A glutamate on one helix of the target, an EthD domain-containing protein from Pseudomonadota, gave this site its character: it was hydrogen-bonded by a loop of the starting nanobody, right beside a hydrophobic patch. All structures and binding effects described here were computed rather than measured, and may be mistaken.

Target sequence: MYTVAFIMKRKPGMSLEEFLAYYKDRHGPRMVELIKDEGLISYDHFPVDVEITDGRYVAKDGPAYDAISVYTFETQEQAEKCWAFPDVITDSEAFIDFETMVTLPAARRKVFPLS

Starting nanobody: QLQLVESGGGLVQAGGSLRLSCTASGFTILMGWFRQGPGKEREFVASILYGGRSTYYADSVKGRFTISRDNAKNTLYLQMNSLKSEDTAVYYCAARKKFYGGLGKSEDEYDYWGKGTRVTVSS

Predicted structure:
Amino acid sequence: MYTVAFIMKRKPGMSLEEFLAYYKDRHGPRMVELIKDEGLISYDHFPVDVEITDGRYVAKDGPAYDAISVYTFETQEQAEKCWAFPDVITDSEAFIDFETMVTLPAARRKVFPLS
Amino acid sequence: QLQLVESGGGLVQAGGSLRLSCTASGFTILMGWFRQGPGKEREFVASILYGGRSTYYADSVKGRFTISRDNAKNTLYLQMNSLKSEDTAVYYCAARKKFYGGLGKSEDEYDYWGKGTRVTVSS
């Protein structure tokens, strides 16, 4: 199994509301359409939770990052093939600031639950 | 194998403009321009992702150079304005077929290279 996380900020000039809407309503479904048959096991969104009070977890000027996407594939080769799909890249470019995006290949360890 | 062919180099006066092109023989996700001046190491100039919305520039060329691509023609462009004598170099096109999280600012991120096109800026 191969897991990769993308930690993202919205493009300059885009509001957080616009980013989260595109992420949920356009990007997520589009990625599933493009890559679900390429060995995708799971795909999870972790949009920033702005209902958490200012100053406790998030700086007064807003969050440092706007979302985390986590993909798990059967193999690394399958995942890397998807990152050569033109429509995967062009849809991502529509709302993600690639200059600040963090790409994190990760080993997944399930600590709880154990079944 | 992916082949990259640069064109558009030449002699130009300081303050002038020049447009470089690079035609790729196939599909690429990341493309970039590098340059090597006389007696200098090759340095990053600019890079662009497939969709054309994500572009990156060396500080020395920001505001003067514009990178773009035409995916229908598999062609990369570099519009160079307000040229300086310091811009005199051989300009190289570079490419990579897949996105691995990098921005294309380092030579090590590219798998394919053109032979280069010479730009000379006269004072």

Numbering ran sequentially along each chain, without an antibody scheme, and all swaps were in the binder. Binder G51, R53 and S54 held the glutamate, target E93. Binder F99 lay against target I89, F98 and M101, while binder K105 formed a salt bridge with target E99.

## Variant 1

The variant with R to Y at position 53 and S to N at position 54 was predicted to bind far worse than the start. Both original residues had hydrogen-bonded to target E93. No reliable pose emerged to show what became of those bonds.

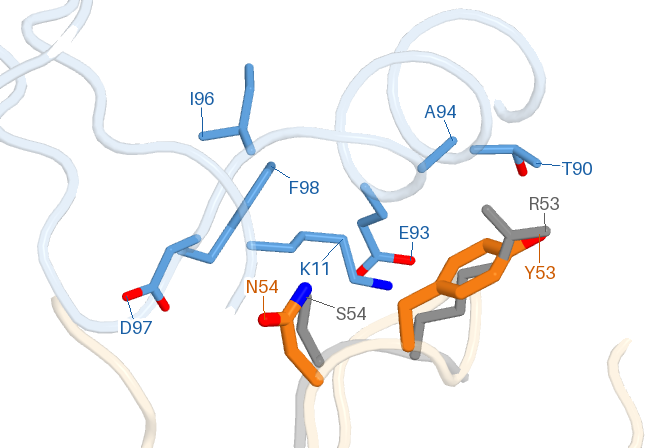
R53Y and S54N near target K11 and E93, with old side chains gray, new ones orange and target residues blue. The close-ups each come from a single predicted structure, whose polar contacts are dashed; only those that persist from model to model count as bonds in the text.

## Variant 2

Against the start, R to I at position 53 with L to I at position 103 raised predicted affinity. Binder I53 kept the backbone bond to target E93 while removing a positive charge near target K11, plausibly easing repulsion. Binder I103 reached target F98 as well as E99. Either swap could have been responsible, and both were carried forward.

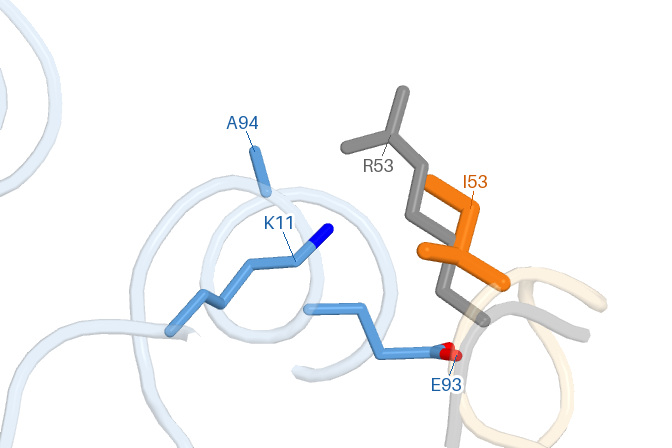
R53I beside target K11, E93 and A94.

## Variant 3

Computed affinity after G to Y at position 52 and Y to H at position 100 was greatly reduced. Binder G52 had grazed target E93, and binder Y100 had rested on target E80. The loop may have lacked room for a ring at 52, but no dependable pose was available to confirm this.

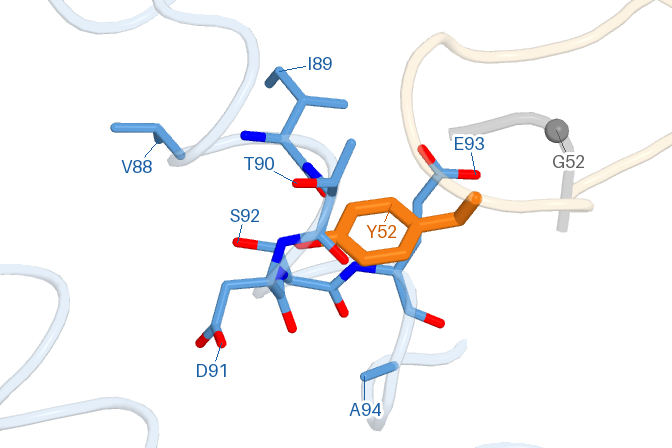
G52Y laid onto the earlier design's pose, near target I89, T90 and E93.

## Variant 4

Combining I to Q at position 29, Y to T at 56, F to W at 99 and G to V at 101 was a large predicted regression from the best design so far. The complex could not be modelled with confidence. Binder I29 and F99 had both covered target I89, so disturbed hydrophobic packing was one possible cause.

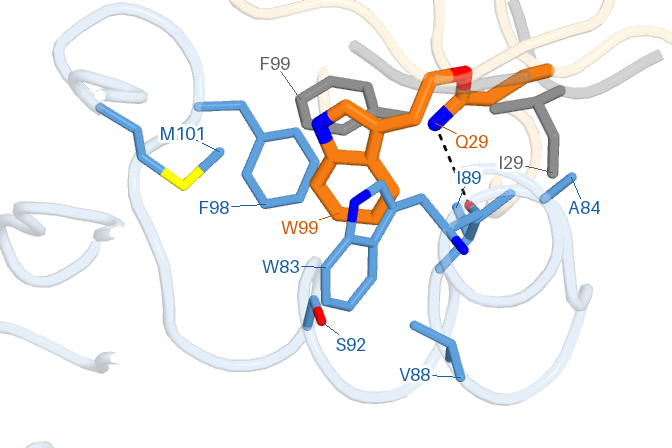
F99W and I29Q near target W83, I89 and F98.

## Variant 5

With L to R at position 49 and G to S at position 51, modelled affinity fell. Binder R49 gained a salt bridge and S51 an additional hydrogen bond, both to target E93. However, the pose shifted, trading packing at target A84, P86 and T90 for contacts at I89 and F6. That rearrangement may have outweighed the polar gains.

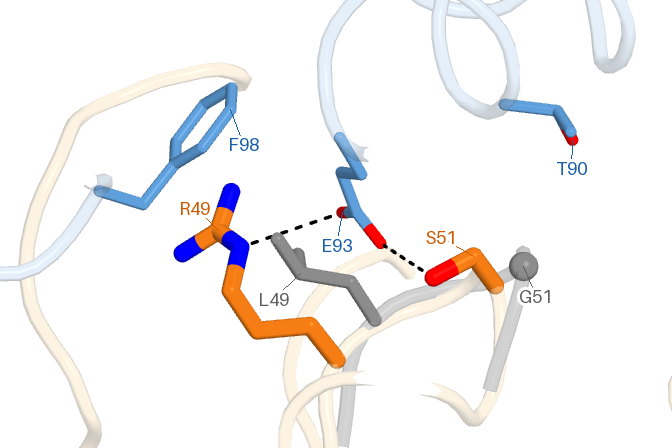
L49R and G51S with target T90, E93 and F98.

## Variant 6

The variant with S to T at position 54 and I to L at position 103 was expected to bind less well. Binder T54 kept its hydrogen bonds to target E93 but leaned on target F98 instead, and binder L103 had the same partners as isoleucine. These small differences did not clearly explain the loss.

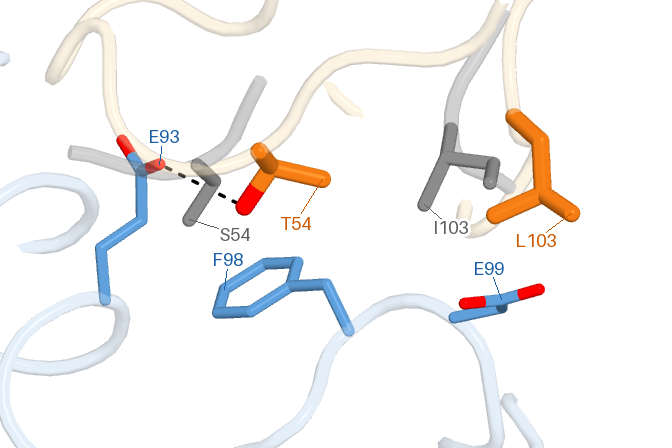
S54T and I103L with target E93, F98 and E99.

## Variant 7

Relative to the best design so far, I to Y at position 29, G to Q at 51, S to D at 54 and K to R at 98 sharply lowered predicted affinity. No trustworthy pose remained. Binder G51 and S54 had bonded to target E93, so added bulk and a negative charge there were plausible liabilities.

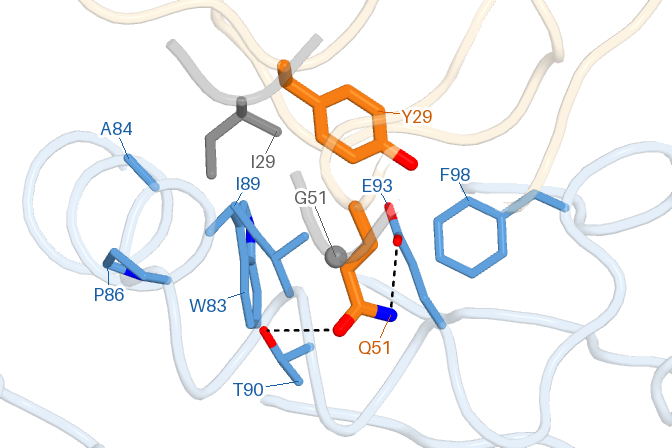
I29Y and G51Q near target A84, I89 and E93.

## Variant 8

Predicted affinity after Y to D at position 100 and G to S at position 101 was much reduced. Binder S101 reached target M101, but binder D100 and K98 were no longer packed against target E80. Aspartate may have been repelled by the glutamate on which tyrosine had rested.

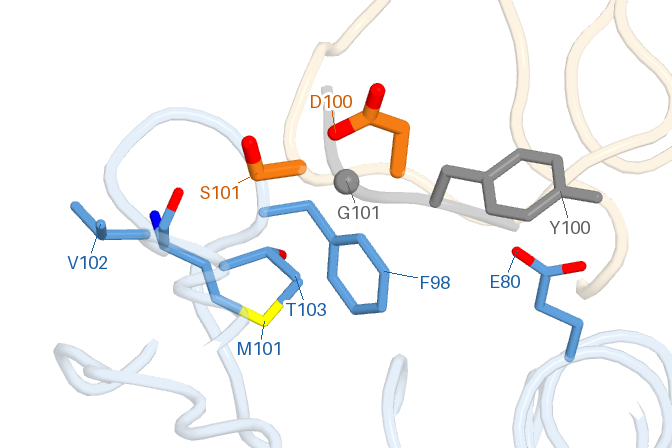
G101S and Y100D near target E80, M101 and T103.

## Variant 9

Pairing I to V at position 29 with Y to N at position 100 was a predicted improvement on the best design so far. Binder V29 kept target I89 but released A84, and binder N100 made no lasting contact. Meanwhile, binder Y50 gained target I89 and binder F99 packed against target W83, suggesting an indirect benefit. Both swaps were carried forward.

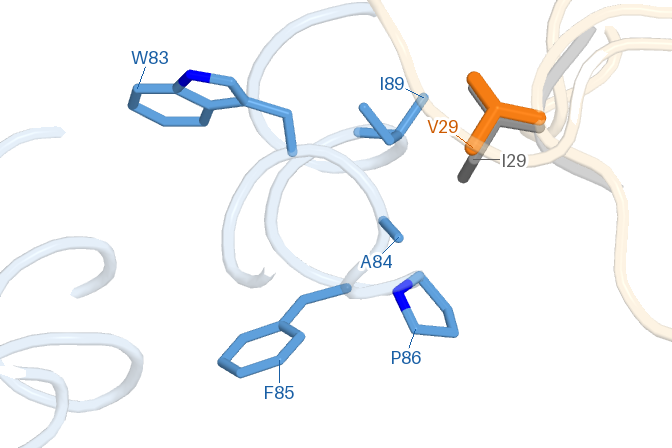
I29V near target A84, P86 and I89.

## Variant 10

With L to V at position 49 and K to T at position 97, computed affinity fell steeply. Binder V49 still met target E93 and F98, and position 97 stayed marginal. The cost may have arisen nearby, where binder K98 lost target A84 and binder F99 lost target I89.

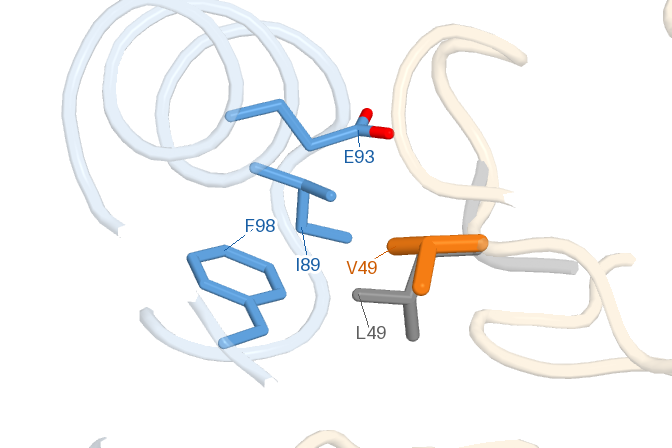
L49V with target I89, E93 and F98.

## Variant 11

The variant with L to V at position 49 and N to Y at position 100 was predicted to bind more weakly. Binder Y100 gained packing against target E80 and W83 and a backbone bond to target T103. Yet binder Y50 left target I89 and binder K98 left target A84, so the contacts pointed both ways.

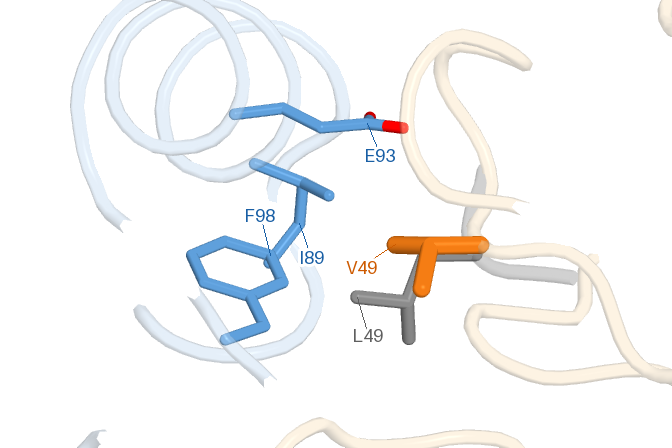
L49V beside target I89, E93 and F98.

## Variant 12

Against the best design so far, V to I at position 29, I to E at 53, S to T at 54 and K to T at 97 lowered modelled affinity. Binder E53 formed a salt bridge with target K11 but gave up the backbone bond and packing at target E93, possibly a poor exchange. Binder I29 regained target A84, while binder Y50 lost target I89.

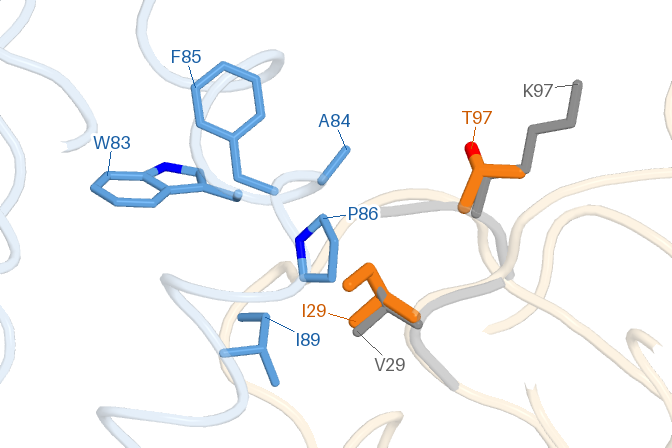
V29I and K97T near target W83, A84 and I89.

## Variant 13

Expected affinity after V to I at position 29, S to T at 54, N to Y at 100 and S to K at 106 was greatly reduced. Binder I29 and Y100 recovered target A84 and E80, respectively, and binder K106 made no stable contact. Losses elsewhere perhaps mattered more: the backbone bond from binder I53 to target E93, and packing by binder Y50 and F99 against target I89 and W83.

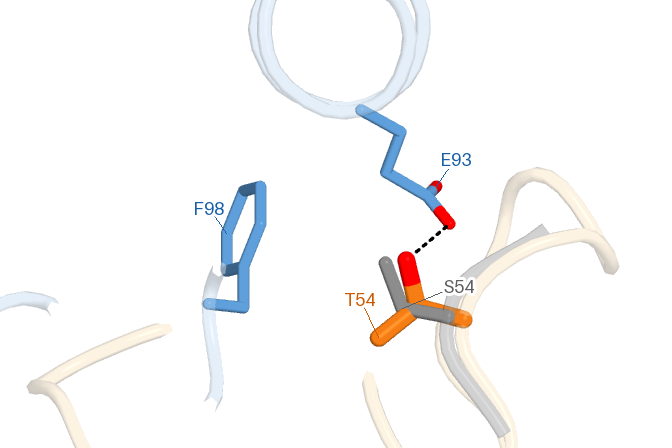
S54T with target E93 and F98.

## Variant 14

Combining S to H at position 54 with K to A at position 105 was a large predicted step back. Binder H54 added hydrogen bonds to the target backbone at I96 and F98, but neighbouring binder I53 lost its bond to target E93. Alanine also removed the salt bridge to target E99, a likely cost that could not be separated from the histidine's effect.

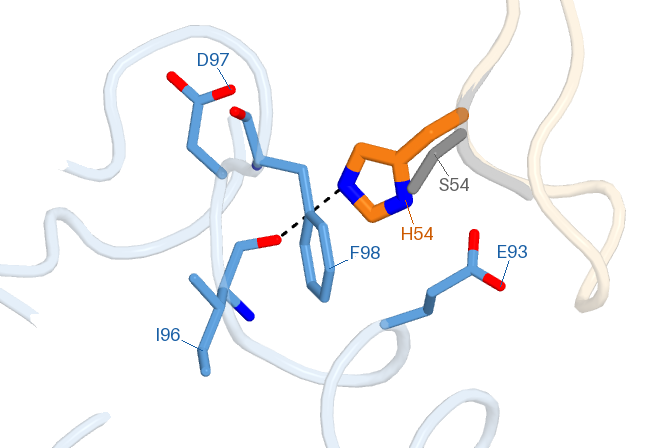
S54H near target E93, I96 and F98.

## Variant 15

With V to A at position 29, G to E at 51, Y to S at 56 and K to N at 98, predicted affinity dropped sharply. The shortened binder residues A29 and S56 only brushed target I89 and E99. Binder E51 and N98 made new hydrogen bonds, but lost packing and an acid beside target E93 may have outweighed them.

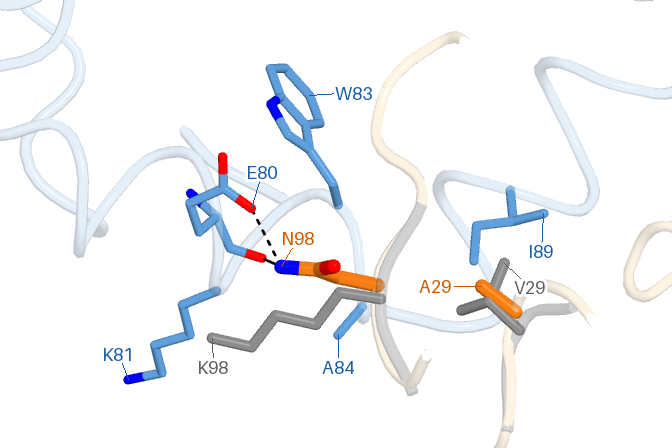
K98N and V29A near target E80, W83 and I89.

## Variant 16

The variant with Y to W at position 50 and I to L at position 103 was computed to bind far worse. Binder W50 kept target P86 and I89 but lost T90, while binder L103 kept the same partners. Binder S54 and F99 also shed packing, suggesting that the larger ring may have unsettled the fit.

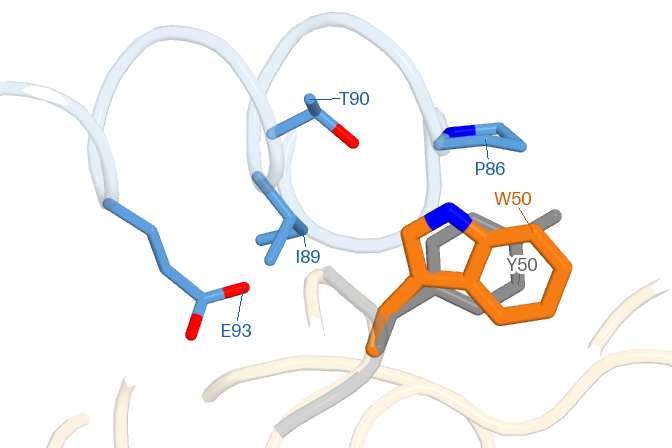
Y50W with target P86, I89 and T90.

## Variant 17

With the best design so far as the baseline, F to L at position 27, V to M at 29, L to V at 49 and N to Y at 100 raised predicted affinity. Binder L27 retained only target P86, while the flexible binder M29 spanned target A84, P86 and I89. Binder V49 kept its partners, and Y100 met target W83 and bonded through its backbone to target T103. The swaps at 49 and 100 had fared worse by themselves in variant 11, so the pair at 27 and 29 made the difference, perhaps by fitting the helix better. All four were kept.

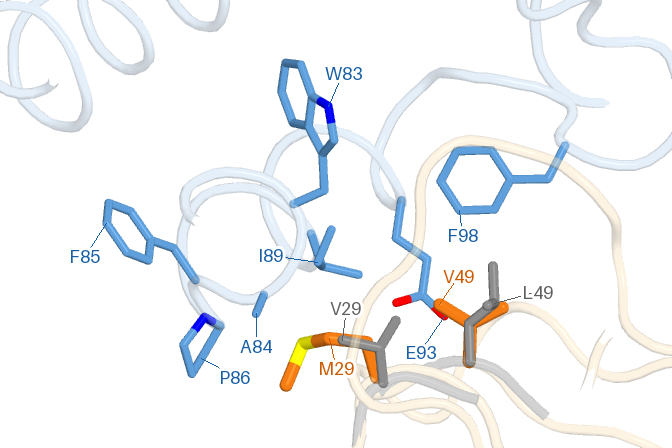
V29M and L49V near target A84, P86, I89 and E93.

## What the target wanted

Variant 17 was the best design overall, with a confidently modelled interface and far better predicted binding than the start.

Final nanobody: QLQLVESGGGLVQAGGSLRLSCTASGLTMLMGWFRQGPGKEREFVASIVYGGISTYYADSVKGRFTISRDNAKNTLYLQMNSLKSEDTAVYYCAARKKFYGGIGKSEDEYDYWGKGTRVTVSS

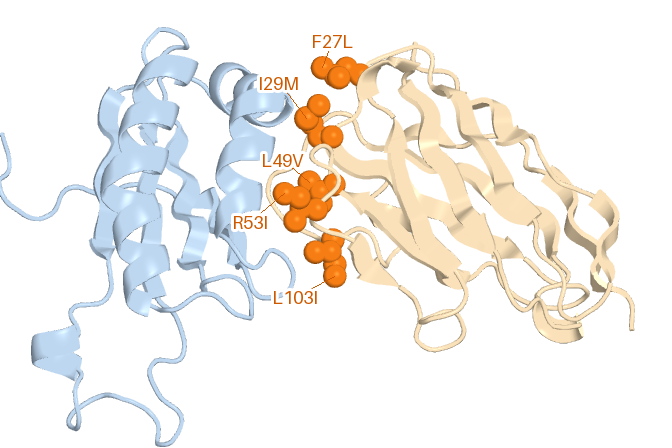
The whole final complex, with the target pale blue, the binder pale orange and side chains that differ from the start as orange spheres.

The predictions favored holding target E93 through backbone hydrogen bonds from binder positions 51 to 54, with glycines at 51 and 52, uncharged isoleucine at 53 and serine at 54. They also favored hydrophobic cover: binder L27, M29 and Y50 along the target surface from A84 to T90, and binder V49, F99 and I103 around target F98, with F99 also bonded to the backbone of target W83. Binder K98 and K105 supplied positive charges for target E80 and E99. Position 100 accepted asparagine or tyrosine, depending on its neighbours.

Variants fared worse in prediction when they enlarged binder positions 51, 52 or 54, placed acids near target E80 or E93, introduced tryptophan at 50 or 99, or replaced either salt-bridging lysine. Because swaps always came in groups, these remained inferences, but extra polar contacts repeatedly failed to improve predicted binding when surrounding packing was lost.